Nanobody designs against a signal transducing protein from Anaerotignum

This site posed a problem of mixed chemistry: a helix carrying acidic, basic and nonpolar side chains close together, bordered by a strand and loops. A binder covering such a surface has to shield the greasy parts without leaving buried charges unpartnered. The target was a signal transducing protein from Anaerotignum, possibly a single domain of it.

Target sequence: MVRMTKCITVSTAAEKERILNLLVENNIPYRVKMDNVNQSMTFSGFGGVNSVKISYTFYVKKDQVDEALFLIRGGTLS

Starting nanobody sequence: QVQLQESGGGLVQAGGSLRLSCAASGSISYIGVMGWYRQAPGKEREFVATIFSNGRAYYADSVKGRFTISRDNAKNTVYLQMNSLKPEDTAVYYCAVEDRPSPYSPSYTYYWGQGTQVTVSS

Here is the predicted structure of the unmutated complex.
Amino acid sequence: MVRMTKCITVSTAAEKERILNLLVENNIPYRVKMDNVNQSMTFSGFGGVNSVKISYTFYVKKDQVDEALFLIRGGTLS
Amino acid sequence: QVQLQESGGGLVQAGGSLRLSCAASGSISYIGVMGWYRQAPGKEREFVATIFSNGRAYYADSVKGRFTISRDNAKNTVYLQMNSLKPEDTAVYYCAVEDRPSPYSPSYTYYWGQGTQVTVSS
Repeated sequence: MVRMTKCITVSTAAEKERILNLLVENNIPYRVKMDNVNQSMTFSGFGGVNSVKISYTFYVKKDQVDEALFLIRGGTLS
Repeated sequence: QVQLQESGGGLVQAGGSLRLSCAASGSISYIGVMGWYRQAPGKEREFVATIFSNGRAYYADSVKGRFTISRDNAKNTVYLQMNSLKPEDTAVYYCAVEDRPSPYSPSYTYYWGQGTQVTVSS
């Protein structure tokens, strides 16, 4: 069983795709989990807006967290 | 805060070798990425090599096969072995390290050394 730990959570599909491509290009094994962060909200009374927000959480091996975060932050590799 | 002490620079003839060292000290939480960069007169600072805590390393194309980065995690020290040096390698070499509150933190502070001169004569 491969131990993986939370690396980063982003809230746009564009950022999810960017990170996914970076991890693939650099041969970093990953898992991504998609969550609906607003699915339990109930709007009753005044002022509520029902919006769905999706989060994407990337998991990588513990010994690659620093590498993954460096790449995600735009760290310079040749 | 984190202090970086570089050493090992100097004057060497083309084809020669040098070994750079950079030790991190002070208020260190978790050292993640360590690396070497260089800046020649009139040019922008450029990437040379980076090494991660698991030992994976990346190199600029111009130095592949000639330079080797390594680290000693117990000493918070990064090394750059430079072989087959060319006049084009002449530059001030800077070490840089990433200090993070924890191994998993997205927050970090990036520290730079003051640089060490490497001069390669033909």

All structures were computed, and each mutation's effect was inferred from those predictions rather than measured. Numbering is sequential along each chain, with no antibody scheme. The starting nanobody, which had no reliable modelled placement on the target, was the first running best, and mutations were carried forward only when they improved on the running best.

Design 1. Once N54R/R56L/Y59L was introduced into CDR2, the binder was predicted to bind more loosely. Neither it nor its parent could be placed reliably, so contacts could not explain the decline.

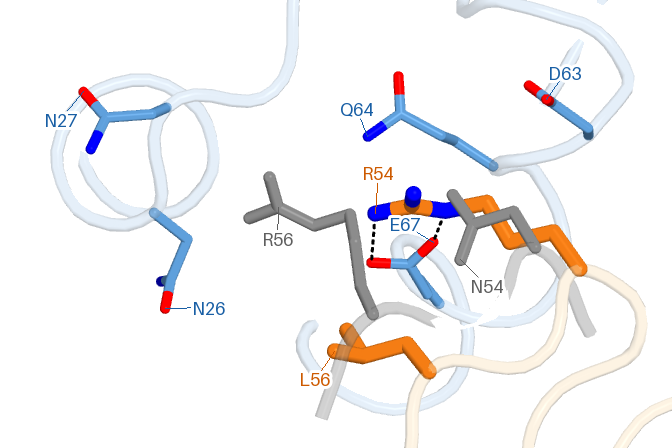
N54R and R56L near target N26, D63 and E67, with old side chains gray, new ones orange and target residues blue. Each close-up shows one of several predicted models, with close polar atoms joined by dashes; the discussion ignores those that don't recur across predictions.

Design 2. Swapped into the running best, S53R/Y104T boosted predicted binding and was carried forward. A credible complex now emerged, with binder R53 in CDR2 grazing target D66 and binder T104 in CDR3 resting against the strand residue T5. Added positive charge may have suited the acidic stretch of the helix, but neither mutation was tested alone.

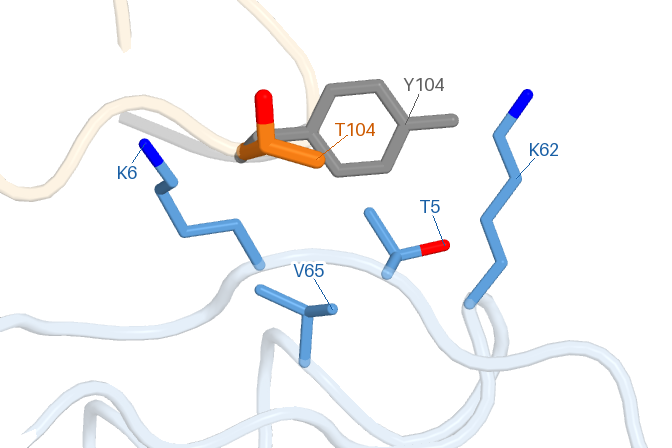
Y104T with target T5, K6, K62 and V65.

Design 3. With Y30R/R56D, predicted affinity fell sharply. Binder Y30 in CDR1 had leaned on target D66 and hydrogen-bonded to it, while R56 in CDR2 had formed a salt bridge with E67 and a hydrogen bond to the N26 backbone. The variant had no dependable placement. Losing the tyrosine and setting an acid beside E67 were both plausible causes.

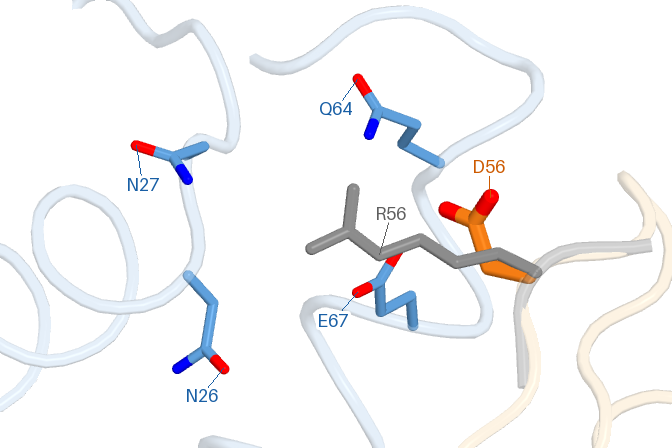
R56D laid onto the earlier pose, with target N26, N27, Q64 and E67.

Design 4. Relative to the running best, F52L/Y110D seemed to favor the modelled complex, and it was kept. Binder Y110 in CDR3 had only lain against target L77. The aspartate preserved that contact, paired with R73 and hydrogen-bonded to the S78 backbone. In CDR2, L52 still met target E67 but gave up the phenylalanine's contacts with D66 and F70. The binder shifted, gaining contacts from Y37 to target T76, A96 to L77 and P106 to I8, while F47, T50 and Y58 lost theirs. The new charge pair was an attractive explanation, though inseparable from that rearrangement.

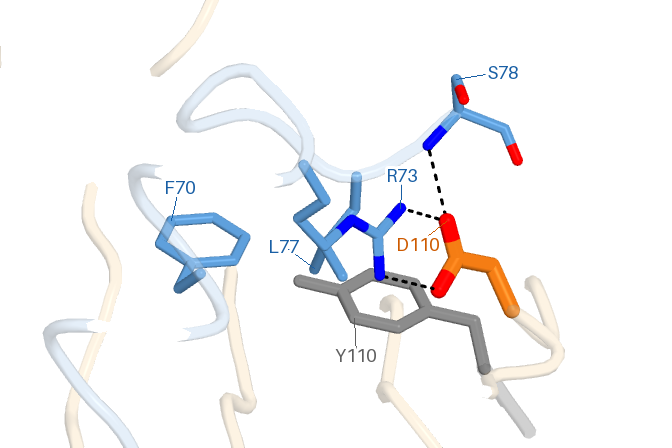
Y110D with target F70, R73, L77 and S78.

Design 5. For V33Y/R100Y, binding was expected to fall steeply. Binder V33 in CDR1 had sat against target F70, and R100 in CDR3 had formed a salt bridge with D66 while lying along L69. No convincing complex remained. Tyrosine may have been too bulky at 33, and it could not supply the charge at 100.

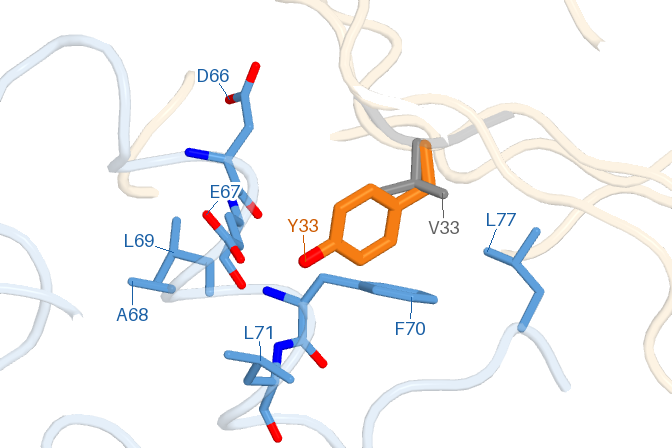
V33Y laid onto the earlier pose, with target D66, L69, F70 and L77.

Design 6. As I read the prediction, T104N/Y108A in CDR3 was a non-event for binding, and the running best stood. Binder N104 skimmed target K6, C7, V65 and L69 much as threonine had, and A108 still met R73 in place of the tyrosine. R100 also settled against target D66. A ring at 108 therefore appeared dispensable in this setting.

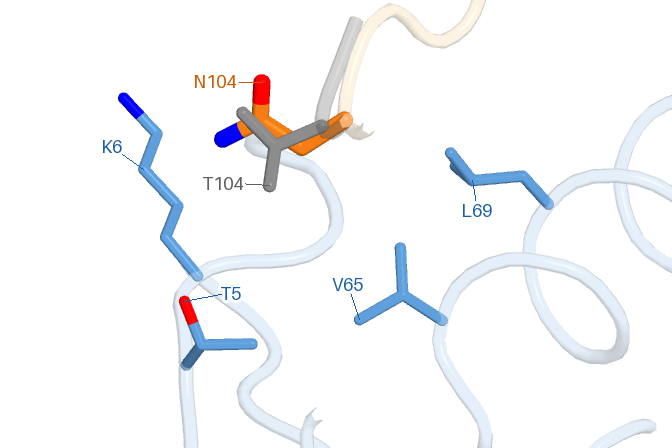
T104N with target T5, K6, V65 and L69.

Design 7. Once V33L/S105L was introduced, the binder was predicted to bind far more loosely and could no longer be placed with confidence. Binder V33 had contacted target F70, and S105 in CDR3 had just brushed L69. Both replacements were larger, so crowding against the helix at either position was a reasonable guess.

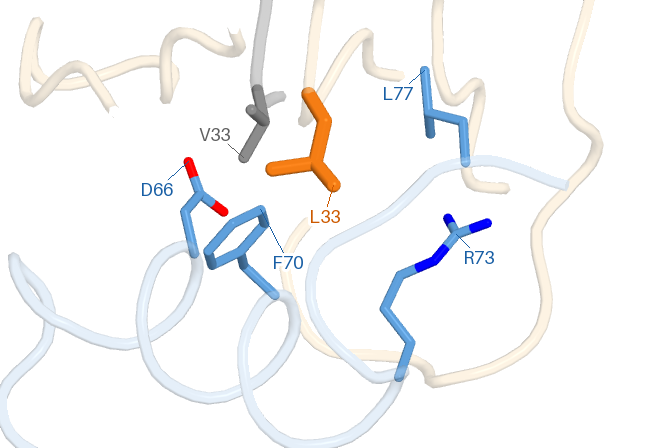
V33L with target D66, F70, R73 and L77.

Design 8. Swapped into the running best, R53V/V97I/R100F badly impaired predicted binding, leaving no trustworthy complex. Binder R53 and the CDR3 residue V97 had only grazed target D66 and L77, respectively, whereas R100 had paired with D66. Stripping both arginines from around that acid probably hurt, although their shares could not be separated.

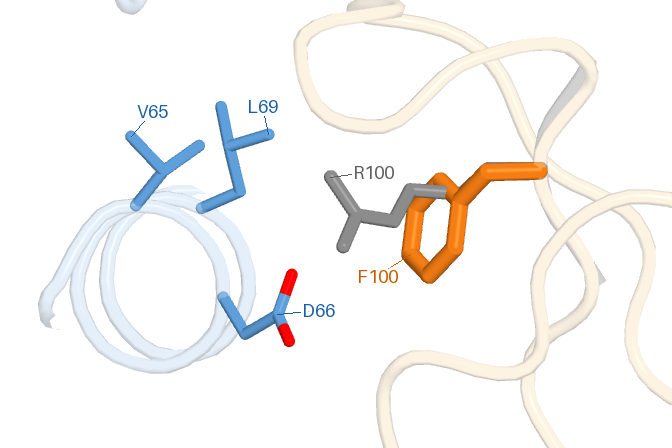
R100F laid onto the earlier pose, with target V65, D66 and L69.

Design 9. With P106S/Y108L in CDR3, predicted affinity fell. Binder S106 and L108 kept their predecessors' contacts with target I8 and R73, and T50 and T104 even gained contacts with target F70 and T5. The contacts thus did not explain the loss; removing proline may have loosened the loop.

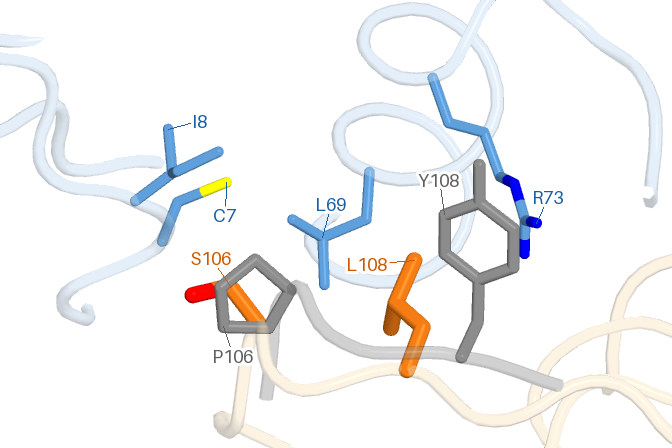
P106S and Y108L with target C7, I8, L69 and R73.

Design 10. Relative to the running best, Y108K/D110E seemed to strongly disfavor the modelled complex, whose geometry became uncertain. Binder Y108 had rested on target R73, and D110 had bridged to that arginine and bonded to the S78 backbone. Lysine may have been repelled by R73, while glutamate kept the charge but perhaps reached too far.

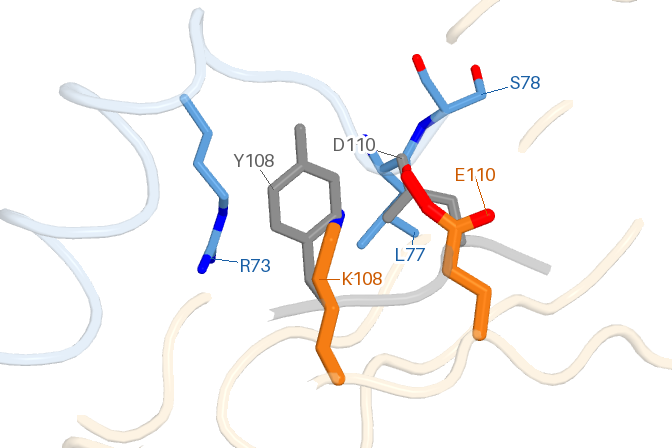
D110E and Y108K with target R73, L77 and S78.

Design 11. For Y30N/T104L/S105K, binding was expected to drop heavily, and no reliable placement was found. Binder Y30 had both covered and hydrogen-bonded target D66, which the shorter asparagine might not manage. T104 and S105 had only skirted L69 and its surroundings, but larger side chains there could also have obstructed the approach.

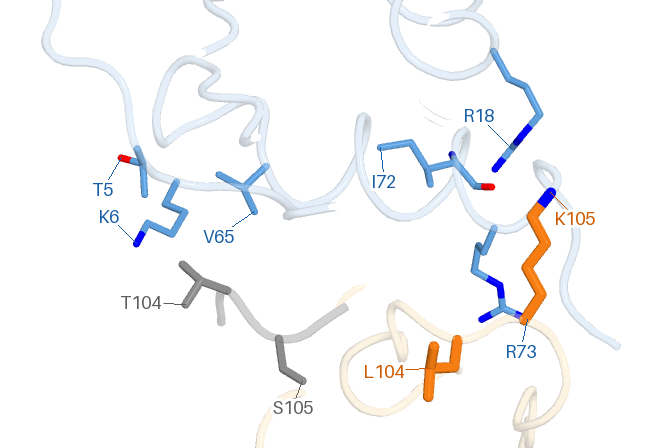
T104L and S105K laid onto the earlier pose, with target T5, K6, V65 and R73.

Design 12. As I read the prediction, V33D/T104D was a large loss for binding. Binder V33 had met target F70, and T104 had lightly touched the strand and the nonpolar V65 and L69. The variant lacked a credible placement, perhaps because charges are costly to bury against such greasy side chains.

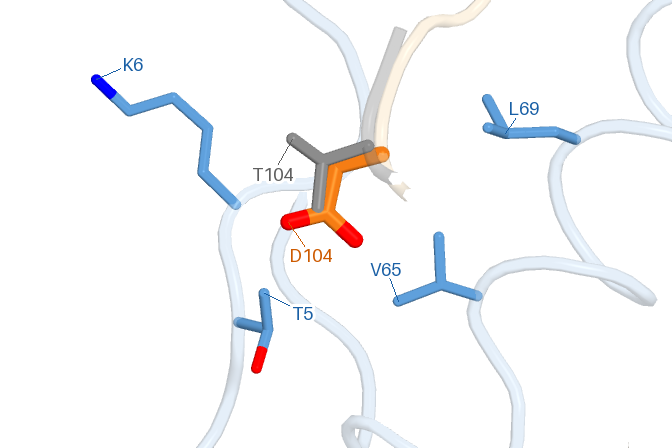
T104D laid onto the earlier pose, with target T5, K6, V65 and L69.

Design 13. Once R56H/P103F/Y108F was introduced, the binder was predicted to bind more tightly, and this became the running best. In CDR3, P103 had merely grazed target V65 and D66, whereas F103 lay against K62 and V65. F108 met target R73 as tyrosine had. H56 made no lasting contact, so the salt bridge to E67 was evidently expendable here. The ring at 103, covering a valine and a lysine's long side chain, was the likeliest benefit, but it was not isolated.

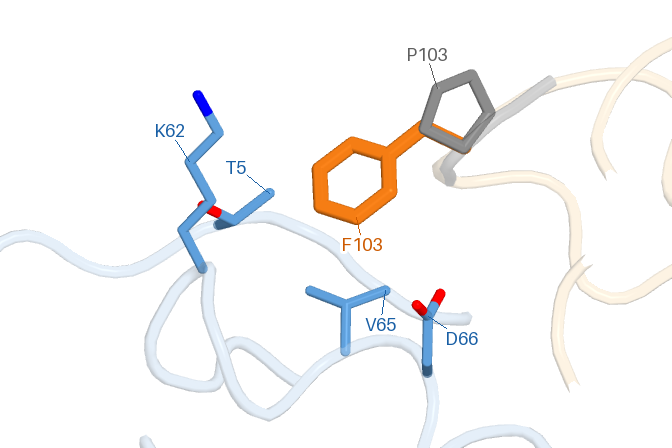
P103F with target T5, K62, V65 and D66.

Design 14. Swapped into the running best, R53S/F103P severely impaired predicted binding. These reversions to the starting residues removed the binder's ring from target K62 and V65 and its arginine from the vicinity of D66, and no dependable complex remained. Proline had been tolerated at 103 before, so R53 may have mattered more than its light contact suggested.

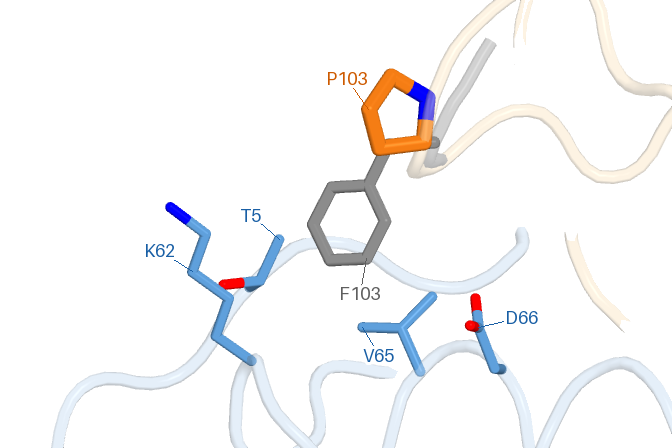
F103P with target T5, K62, V65 and D66.

Design 15. With M34V/G35E/D110K, predicted affinity fell sharply and the placement became unreliable. Binder M34 and G35 in CDR1 had been at the fringe of target L77, where a glutamate might not fit. Lysine at 110 also replaced the acidic partner of target R73 with a like charge, a probable source of repulsion.

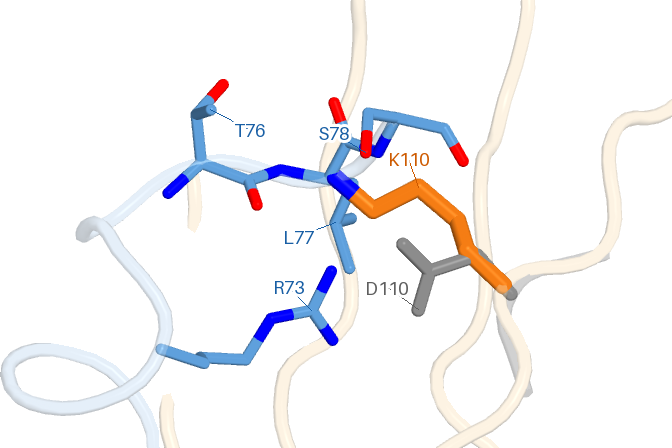
D110K laid onto the earlier pose, with target R73, T76, L77 and S78.

Design 16. Relative to the running best, L52F/F108Y/D110R seemed to strongly disfavor the modelled complex. Binder R110 sat near target R73, like charge against like, where aspartate had made a salt bridge. The binder shifted, and its framework Y37 lost hold of target T76 and L77. F52 regained contact with target D66 and F70, and Y108 and H56 hydrogen-bonded to R73 and E67, respectively, but these gains did not compensate. Residues F52 and Y108 had both served in earlier running bests, which pointed toward the charge reversal.

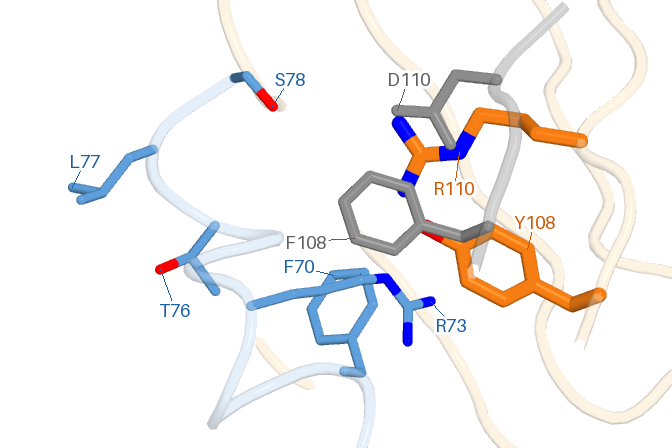
D110R and F108Y with target F70, R73, T76, L77 and S78.

Design 17. For F103Y/F108L, binding was expected to fall steeply, with no convincing complex left. Binder F103 had covered target K62 and V65, and F108 had rested on R73. The added hydroxyl may have fitted poorly at 103. Leucine at 108 had also featured in the decline of design 9, though alanine's tolerance there argued against a simple need for a ring.

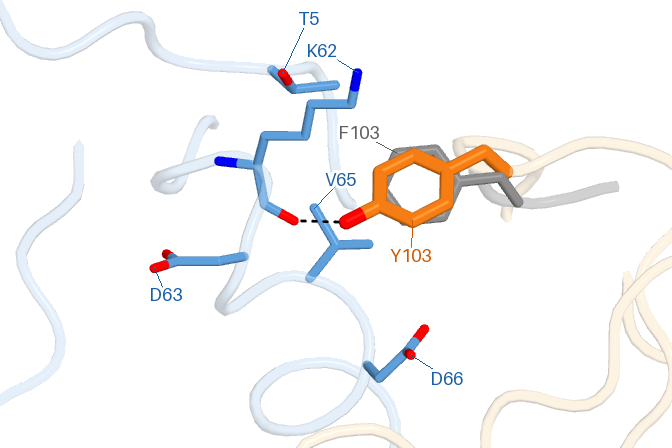
F103Y with target T5, K62, D63, V65 and D66.

Design 18. As I read the prediction, E98Q/S105R in CDR3 was a large loss for binding, and the placement became doubtful. Binder E98 had formed a salt bridge with target R73, which neutral glutamine could not reproduce. Arginine also added bulk and charge where S105 had brushed target L69. Either could have been responsible.

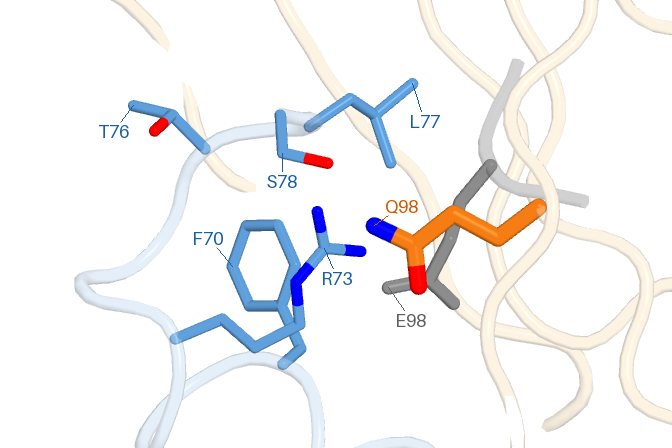
E98Q with target F70, R73, T76, L77 and S78.

Design 19. Once Y30E/R100H was introduced, the binder was predicted to bind far more loosely and had no reliable placement. Binder Y30 had hydrogen-bonded to target D66, and R100 had paired with it while lying along L69. An acid and a shorter, mostly neutral histidine probably left D66 repelled and poorly partnered.

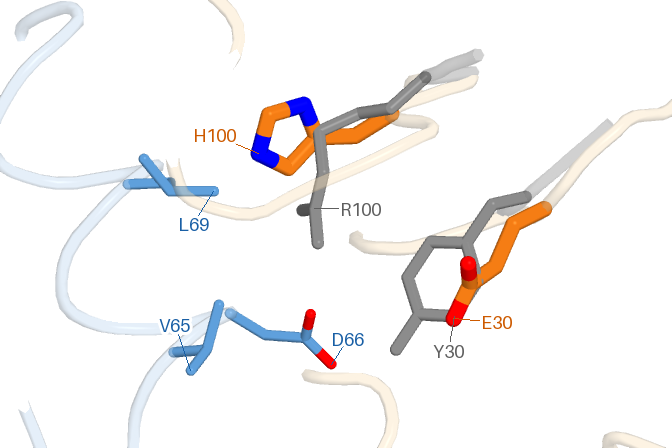
R100H and Y30E laid onto the earlier pose, with target V65, D66 and L69.

Design 13 was the best overall, carrying F52L/S53R/R56H/P103F/Y104T/Y108F/Y110D. Its predicted binding was far better than the start's, although its modelled interface was only moderately confident.

Final nanobody sequence: QVQLQESGGGLVQAGGSLRLSCAASGSISYIGVMGWYRQAPGKEREFVATILRNGHAYYADSVKGRFTISRDNAKNTVYLQMNSLKPEDTAVYYCAVEDRPSFTSPSFTDYWGQGTQVTVSS

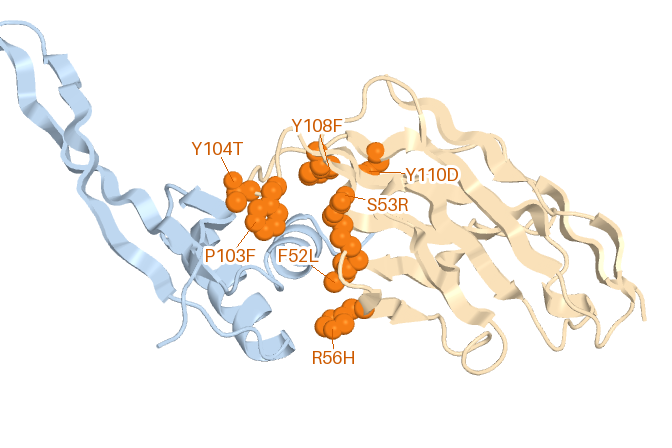
The whole final complex, with the target pale blue, the binder pale orange and side chains that differ from the start as orange spheres.

The predictions favored a binder that answered the helix's opposite charges separately. Target D66 was met by the charge of binder R100 and the hydrogen-bonding ring of Y30, with R53 nearby. Target R73 was met by the acids E98 and D110. Around these, the favored design put nonpolar side chains at binder V33 against target F70, F103 against K62 and V65, and P106 against I8. Binder Y37, A96, D110 and framework W112 enclosed the target's T76–S78 tail through nonpolar contact and hydrogen bonds. In CDR2, L52 and Y58 met target E67, and N54 bonded to the D63 backbone.

The predictions disfavored positive charge facing target R73, acids facing D66 or E67, loss of the arginine at binder 100, bulk or charge at 33, and large side chains at 105. Small neutral polar residues suited 104, and 108 accepted either a ring or alanine. Every design changed several residues at once, so these preferences remained inferences about individual positions.